Mutating a minibinder against a DUF1415 protein

The target is a DUF1415 domain-containing protein from a Cellvibrionales bacterium: MIDPEKITLEVQQWLDEVVIGLGLCPFAQQSVANGLHHIAVLDVQSINAMLEALRIECARLAEADPKRLETSLLILPHWFDDFLDFNDFMSMANDLLAGNDWSGQFQLASFHPKYQFLGAEPEAASNLTNCSPYPIIHILREDSVTWAVKNHPDVEAIPERNMAVMEALSADQIAHLFPFR

The starting design is a 71-residue minibinder: GKKYTDEDVKLFLEILRFFNKFFLRDQREFQKGRFRDDDDSEEGRILKALFKIYARMQQLIGALIFAENNR

Co-folded model of the target and the binder:
């Protein structure tokens, strides 16, 4: 049985302690965008239902005023324990955006408890930047990406800075911040 | 640091979508042995570089989770 309130709190704790607390997102301290992001815990029974939920949320974002709804996080608490299965789904998710003419409006980011970047070892500390308590699909507005890139003094340094932060964590810190791995 | 135009960001996002088409679908095949980690050929070195570029692009997009166009 899914407890959406508990799952939302676990995701919010990860956002607070990892994403904000380790400074992975340079805009989070400035923004505390509580009313502008939507967290949806999906309780669906099939791949097609997941794709339909994604389509509905993208359509909602496309019709919304960005000053009222900027971005959405879709949480998949009972699916894709295998990261590569999640990665296969992300390919289908991108095809759905393309098929609806959303490829120029939205970009997808993904997070997963066992996230592994292509070419990285499973245990590489760099994977931790995208390690989340549940599989998450983050739907970004491309206009917001443009704003972020133009307003950050050295956007190219963010990946290396974040990897260095993860590499510096002690085993005790990793166990505390990523208990769900 | 460098200042980026709207066109620069649009190109970055187009390249990322292109990489998604090739690498998301095929990542399972690359990890199961289609790609050899000890492949020191030109093709192997190029592929390793592309994986690194793609990972950095994915890390950047993941880091923009609260980017608000709110000025």
């Amino acid at each position: 049985m899914i407890d959406p309130e508990k799952i939302t709190l676990e995701v919010q704790q990860w956002l607070d302690e990892v994403v904000i607390g380790l400074g992975l997102c340079p805009f989070a301290q400035q923004s505390v965008a509580n009313g502008l992001h939507h967290i949806a815990v999906l309780d669906v029974q099939s791949i097609n239902a997941m794709l339909e939920a994604l389509r509905i949320e993208c359509a909602r974002l496309a019709e919304a005023d960005p000053k009222r709804l900027e971005t959405s996080l879709l949480i998949l608490p009972h699916w894709f324990d295998d990261f590569l299965d999640f990665n296969d789904f992300m390919s289908m998710a991108n095809d759905l955006l393309a098929g609806n003419d959303w490829s120029g409006q939205f970009q997808l980011a993904s997070f997963h408890p066992k996230y592994q970047f292509l070419g990285a070892e499973p245990e590489a500390a760099s994977n931790l930047t995208n390690c989340s308590p549940y599989p998450i699909i983050h739907i970004l507005r491309e206009d917001s990406v443009t704003w972020a890139v133009k307003n950050h003094p050295d956007v190219e340094a963010i990946p290396e800075r974040n990897m260095a932060v993860m590499e510096a964590l002690s085993a005790d810190q990793i166990a505390h911040l990523f208990p769900f791995r | 640091g460098k200042k980026y135009t709207d066109e620069d960001v649009k190109l970055f996002l187009e390249i990322l979508r292109f990489f998604n088409k090739f690498f998301l679908r095929d990542q399972r095949e690359f990890q199961k042995g289609r790609f050899r980690d000890d492949d020191d050929s030109e093709e192997g070195r190029i592929l390793k570089a592309l994986f690194k570029i793609y990972a950095r692009m994915q890390q950047l997009i993941g880091a923009l989770i609260f980017a608000e166009n709110n000025r």

The binder lays two helices and a tail across the site. Its first helix forms salt bridges with target D85, D88, E142 and K150. Its second helix covers nonpolar target residues, including F117, L140 and P159, and its C-terminal tail reaches the surface around target L15, C25 and H138.

All structures and outcomes here are computed rather than measured, so real binding may differ. Each candidate is made from the best design so far, called the parent sequence, and is compared with it.

The first candidate carries L24A, I61L and I65G, and predicted affinity increases. In the first helix, binder A24 gives up most of the leucine's contact with target M90 and S91. In the second, L61 still rests on target Q107, A109 and L140. In the tail, G65 sheds the isoleucine's packing but keeps the backbone hydrogen bond to target H138. Lost packing does not explain a gain, although glycine may let the tail settle with less strain. This candidate becomes the parent sequence.

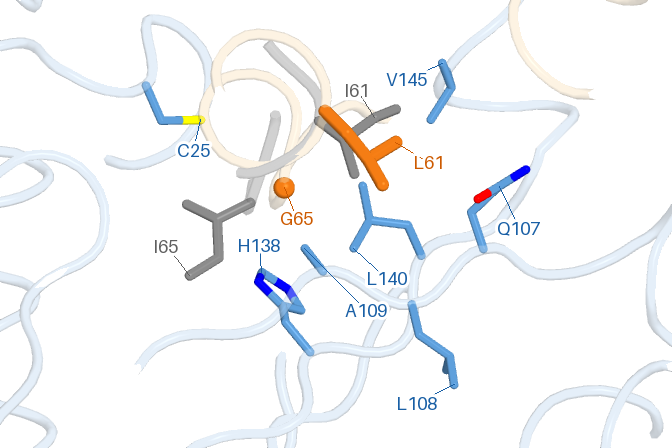
I65G and I61L near target C25, A109, H138 and L140, with old side chains gray, new ones orange and target residues blue. Each close-up shows one of several predicted models, with close polar atoms joined by dashes; some don't hold up in repeat predictions, and the text doesn't count them.

With K2H, R56N and Q58W, predicted affinity decreases sharply. In the binder's second helix, N56 loses the arginine's salt bridge to target E160. W58 loses the glutamine's hydrogen bond to target Y115 and only grazes F117, suggesting that its large ring finds no snug fit. Binder position 2 is peripheral either way. The parent sequence stands.

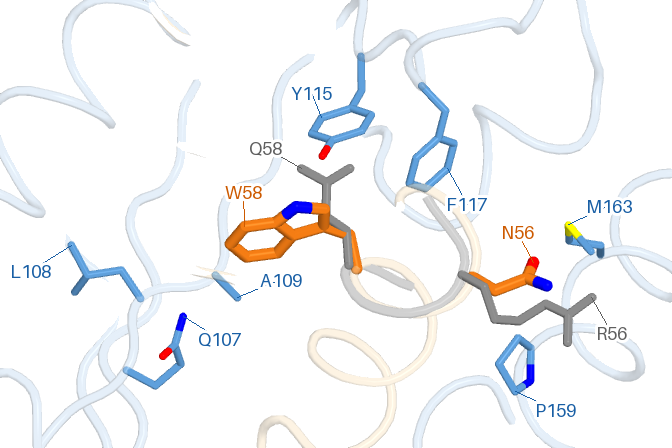
Q58W and R56N beside target Y115, F117, P159 and M163.

The combination of F30P, Q31R and A67D is computed to be strongly unfavorable. Binder F30 had covered target L118, G119 and A120, whereas proline touches target L84 and may distort the first helix. R31 loses the hydrogen bond to target Q116. In the tail, D67 leaves target F27 and places a negative charge near target E70, where repulsion is likely. None is kept.

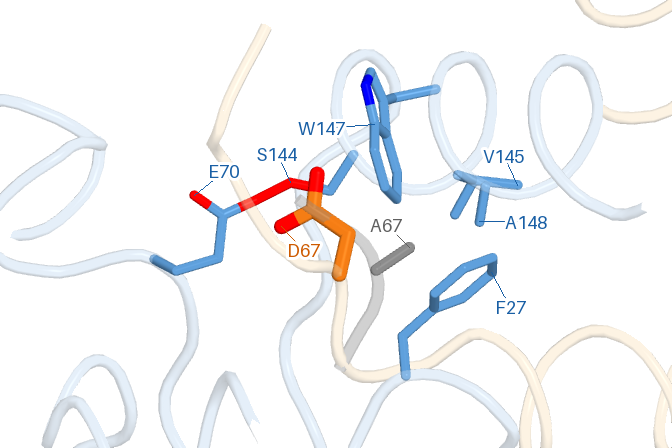
A67D among target F27, E70, S144 and W147.

Introducing L13K, F66H and N69Y greatly decreases predicted affinity. Binder F66 fills a pocket whose lining includes target L15, V32, H37 and L73, and the smaller, more polar histidine loses touch with these residues. In the first helix, K13 loses contact with target Q107. Tail residue Y69 still lies against target S144 and W147, so the other two mutations seem likelier causes. All three are dropped.

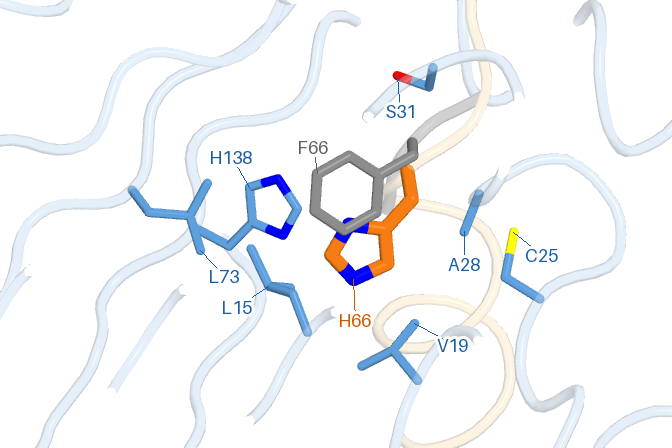
F66H with target L15, C25, A28, L73 and H138.

The next candidate has D6T, A55L, R56Y and Q58F, and is computed to be unfavorable. Binder L55 adds contact with target M163, but T6 and Y56 exchange salt bridges to target K150 and E160 for hydrogen bonds. F58 stays against target F117 without bonding to Y115. The added nonpolar surface apparently cannot repay the lost polar interactions, and the parent sequence remains.

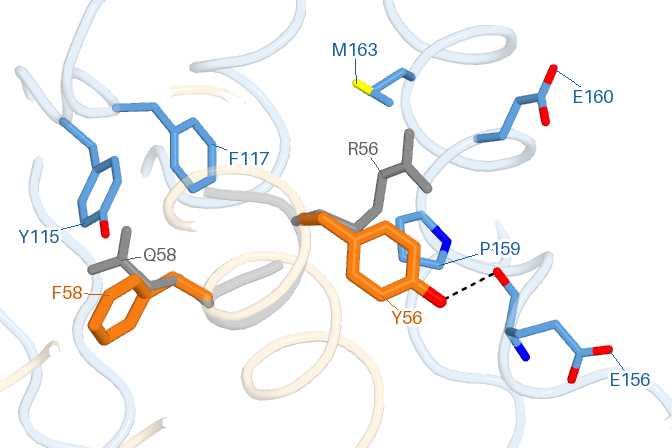
R56Y and Q58F near target Y115, F117, E156 and E160.

Predicted affinity for Q59E, L64V and F66V decreases. In the second helix, binder E59 gains a hydrogen bond to target T129, while V64 shifts from target F27 and V155 to A148. Of the phenylalanine's many partners, V66 retains only target C25 and H138. Valine is hydrophobic but probably too short for this pocket. The candidate is set aside.

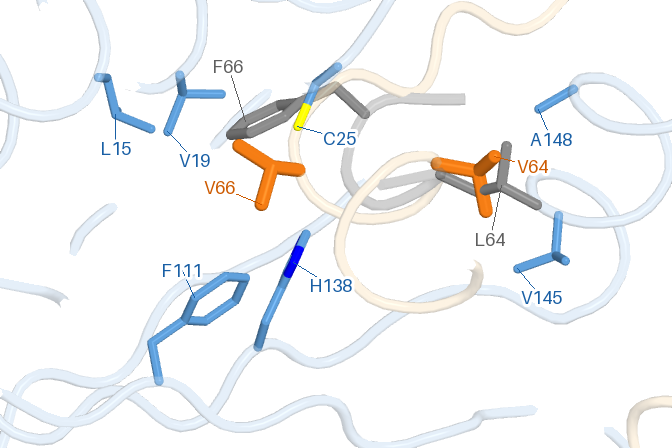
F66V and L64V with target L15, C25, H138 and A148.

Together, Q27F, E68P and R71N leave predicted affinity about the same. The new ring at binder position 27 loses a hydrogen bond to the backbone of target Q116 but adds packing against target L84 and N87. P68 trades target S31 and L36 for target F27 and W147, and the binder's terminal residue remains marginal. These exchanges may balance, and the parent sequence is retained.

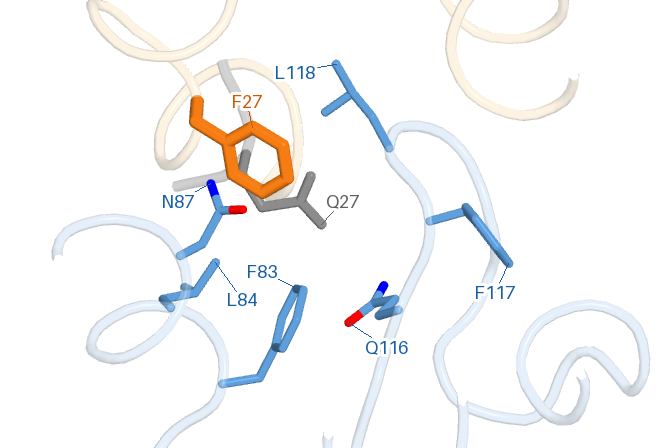
Q27F beside target F83, L84, N87, Q116 and L118.

A candidate bearing Q59M, G65Q, E68P and N69S is computed to be roughly neutral. Binder M59 adds contact with target P159. Q65 reaches target F111 and makes a side-chain hydrogen bond to H138, S69 bonds to target E70, and P68 again moves to target F27 and W147. The new contacts bring no clear predicted benefit, so the set is not adopted.

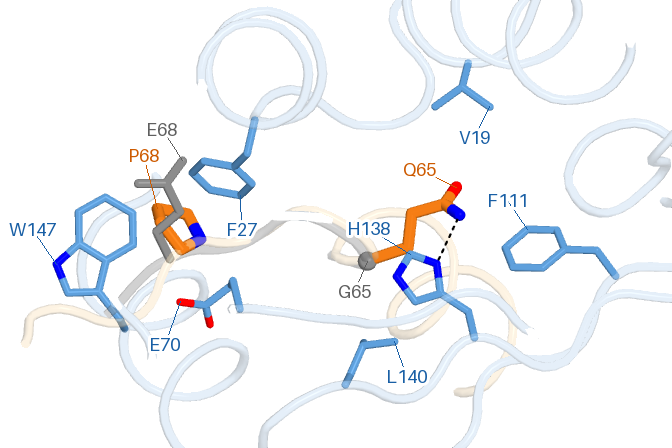
G65Q and E68P near target F27, F111, H138 and W147.

When Q27K, F30M, F66L and N70M are combined, predicted affinity decreases. Binder K27 loses the bond to the backbone of target Q116, and M30 keeps target L118 but releases G119 and A120. L66 packs against only target A28 and H138, again suggesting an underfilled pocket. Closer contact between M70 and target W147 does not appear to compensate, and the parent sequence stays.

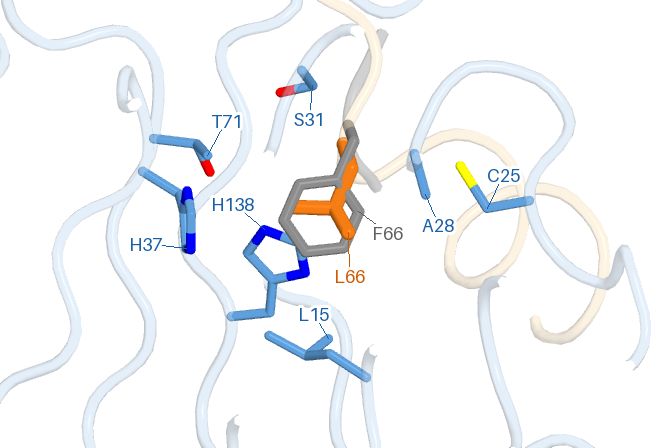
F66L among target L15, C25, A28, S31 and H138.

The mutations Q27W, F30L and A63W are computed to be unfavorable. Binder W27 loses the bond to target Q116, and L30 covers less of the target's L118 loop than phenylalanine does. In the second helix, A63 sits lightly against target L24, I158 and N162. Tryptophan engages all of them, but may crowd a space better suited to alanine. These mutations are discarded.

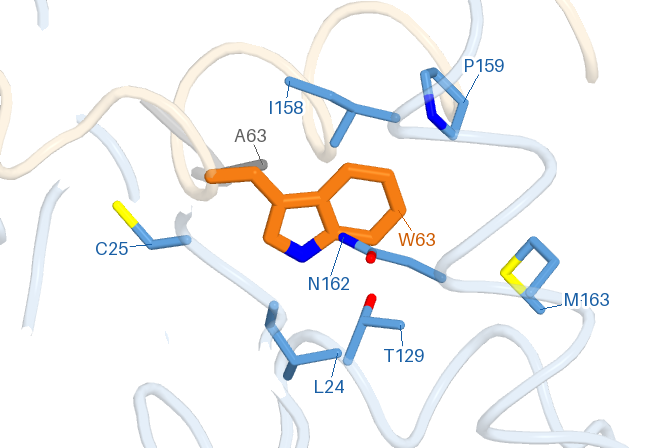
A63W with target L24, T129, I158, P159 and N162.

With K3R, F35L, Q59M and E68Q, predicted affinity increases. Binder M59 keeps target F117 and M163 and adds P159, a nonpolar patch that should suit methionine. Q68 keeps target S31 and L36 while shedding a negative charge, which may help against an acidic target. Binder loop positions 3 and 35 have no lasting target contact before or after. Q59M also appeared in a neutral candidate, so it cannot take sole credit. All four mutations enter the parent sequence.

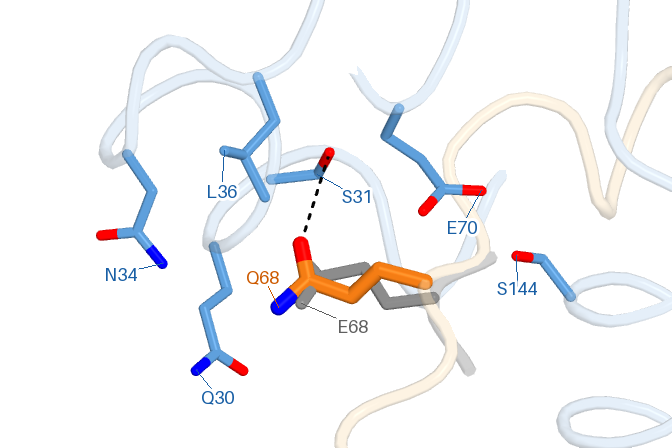
E68Q near target S31, N34, L36 and E70.

Adding D39N, R56K and N70E makes little difference to predicted affinity. Binder K56 preserves the salt bridge to target E160, suggesting that either positive side chain can serve there. Tail residue E70 leans more closely on target W147, while binder loop position 39 stays off the interface. The parent sequence is unchanged.

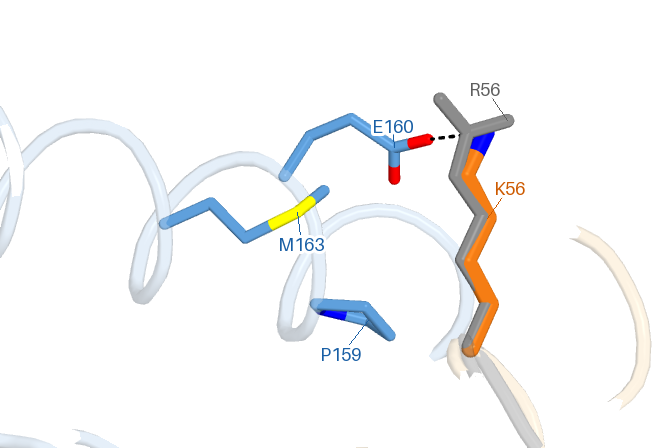
R56K beside target P159, E160 and M163.

The set D6E, G62S and N69S is computed to be essentially neutral. Binder E6 touches target T146 instead of pairing with K150, S62 gains a hydrogen bond to target N130, and S69 preserves the backbone bond to target S144. Binder Q58 also loses its bond to target Y115, so the lost interactions seem either modest or offset. The set is not carried forward.

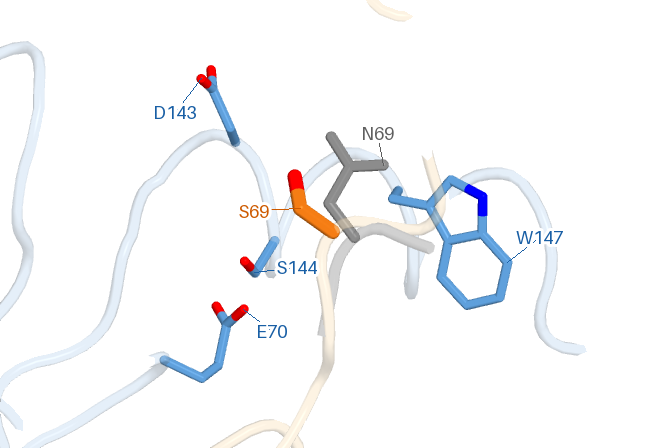
N69S with target E70, D143, S144 and W147.

For L13A, R17Y, R56E and A63M, predicted affinity decreases steeply. Binder Y17 turns toward target N94 and D95, abandoning the salt bridge to E142, and A13 loses contact with that same glutamate. E56 reverses the charge that paired with target E160. M63 adds packing against target L24, F111 and I158, though extra bulk may not help there. The broken salt bridges are a plausible cause, and the parent sequence holds.

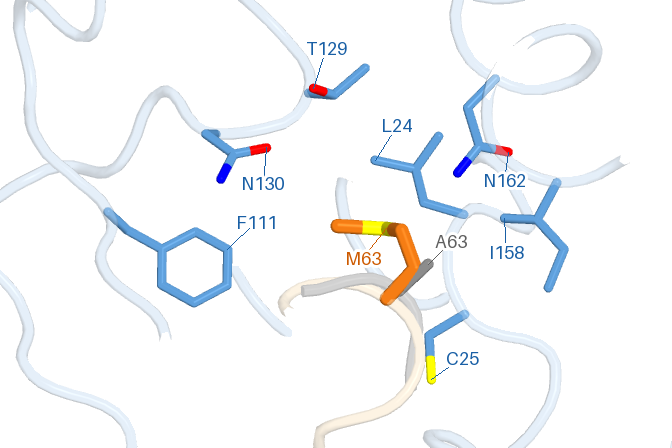
A63M among target L24, F111, I158 and N162.

Combining R17E, Y54A and N69D is computed to be highly unfavorable. Binder E17 puts a negative charge beside target E142, probably turning attraction into repulsion. In the second helix, A54 no longer reaches target L118. In the tail, D69 touches target W147 but loses the backbone bond to S144. None of these mutations is retained.

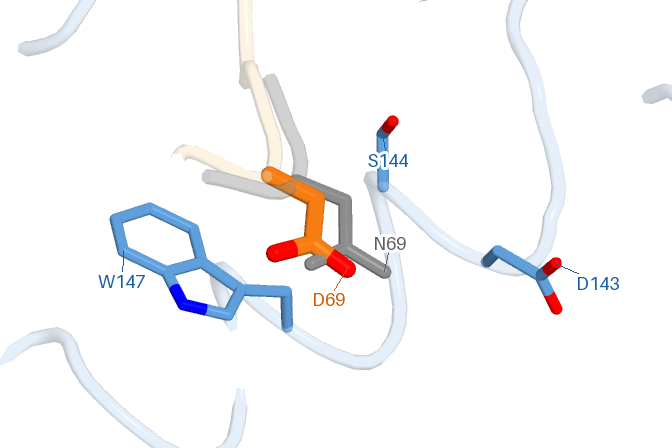
N69D near target D143, S144 and W147.

In the candidate with L13Y, D26P and Q58I, predicted affinity decreases. Binder Y13 gains hydrogen bonds to target T146 and the backbone of E142, but loses its own backbone bond to target Q107. P26 gives up target L118 and may disturb the first helix, while I58 cannot hydrogen-bond to target Y115. Any benefit from tyrosine could be masked by these losses. The parent sequence is kept.

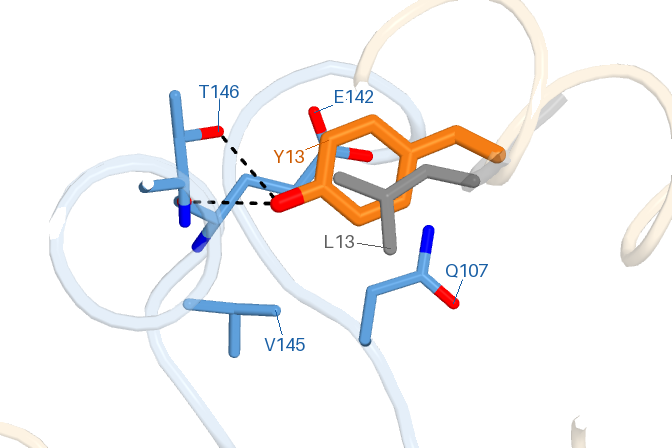
L13Y beside target Q107, E142, V145 and T146.

The mutations K2Y, Y4D, Q31I and A63T produce a large decrease in predicted affinity. Binder Y4 had rested on target V149 and V155 and bonded to E156, whereas neither D4 nor Y2 holds the target, which suggests a lost N-terminal anchor. I31 forfeits the bond to target Q116, and T63 presses closer to target L24 and I158. This candidate is not adopted.

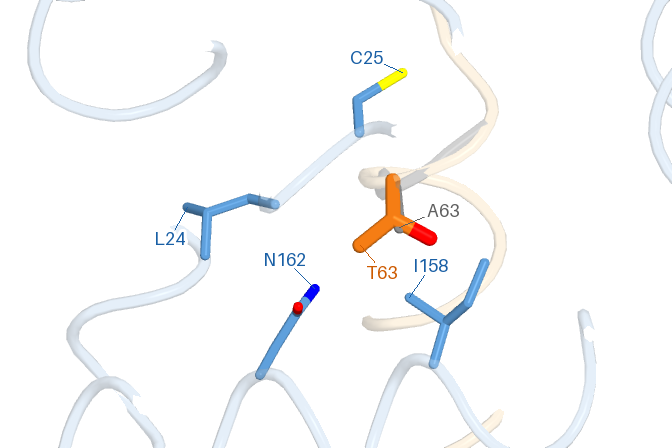
A63T with target L24, C25, I158 and N162.

The best design overall carries K3R, L24A, F35L, Q59M, I61L, I65G and E68Q. Its predicted affinity exceeds that of the starting design, and its interface is modelled with confidence.

Its sequence is: GKRYTDEDVKLFLEILRFFNKFFARDQREFQKGRLRDDDDSEEGRILKALFKIYARMQMLLGALGFAQNNR

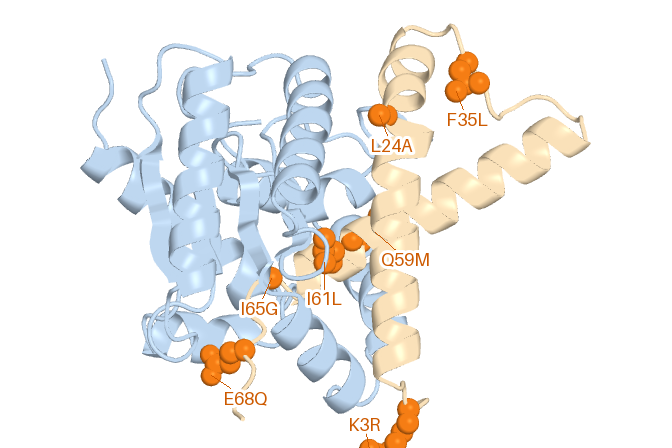
The whole final complex, with the target pale blue, the binder pale orange and side chains that differ from the start as orange spheres.

Because every candidate changes several residues, preferences at single positions are inferences. The predictions favor phenylalanine at binder position 66, filling the pocket around target L15, L73 and H138, and at position 30, covering the target's L118 loop. They favor positive side chains at binder positions 17 and 56, opposite target E142 and E160. They also support keeping binder Y4 and L13 for packing, Q31 and Q58 as polar neighbors of target Q116 and Y115, and a small alanine at position 63. Methionine appears to suit binder position 59, while position 65 can bond to target H138 with no side chain at all.

The predictions disfavor candidates that shrink the aromatic anchors, enlarge binder position 63, put proline in the first helix or bring acidic side chains up against the target's glutamates. They favor preserving the aromatic packing and complementary charges over simply adding contacts.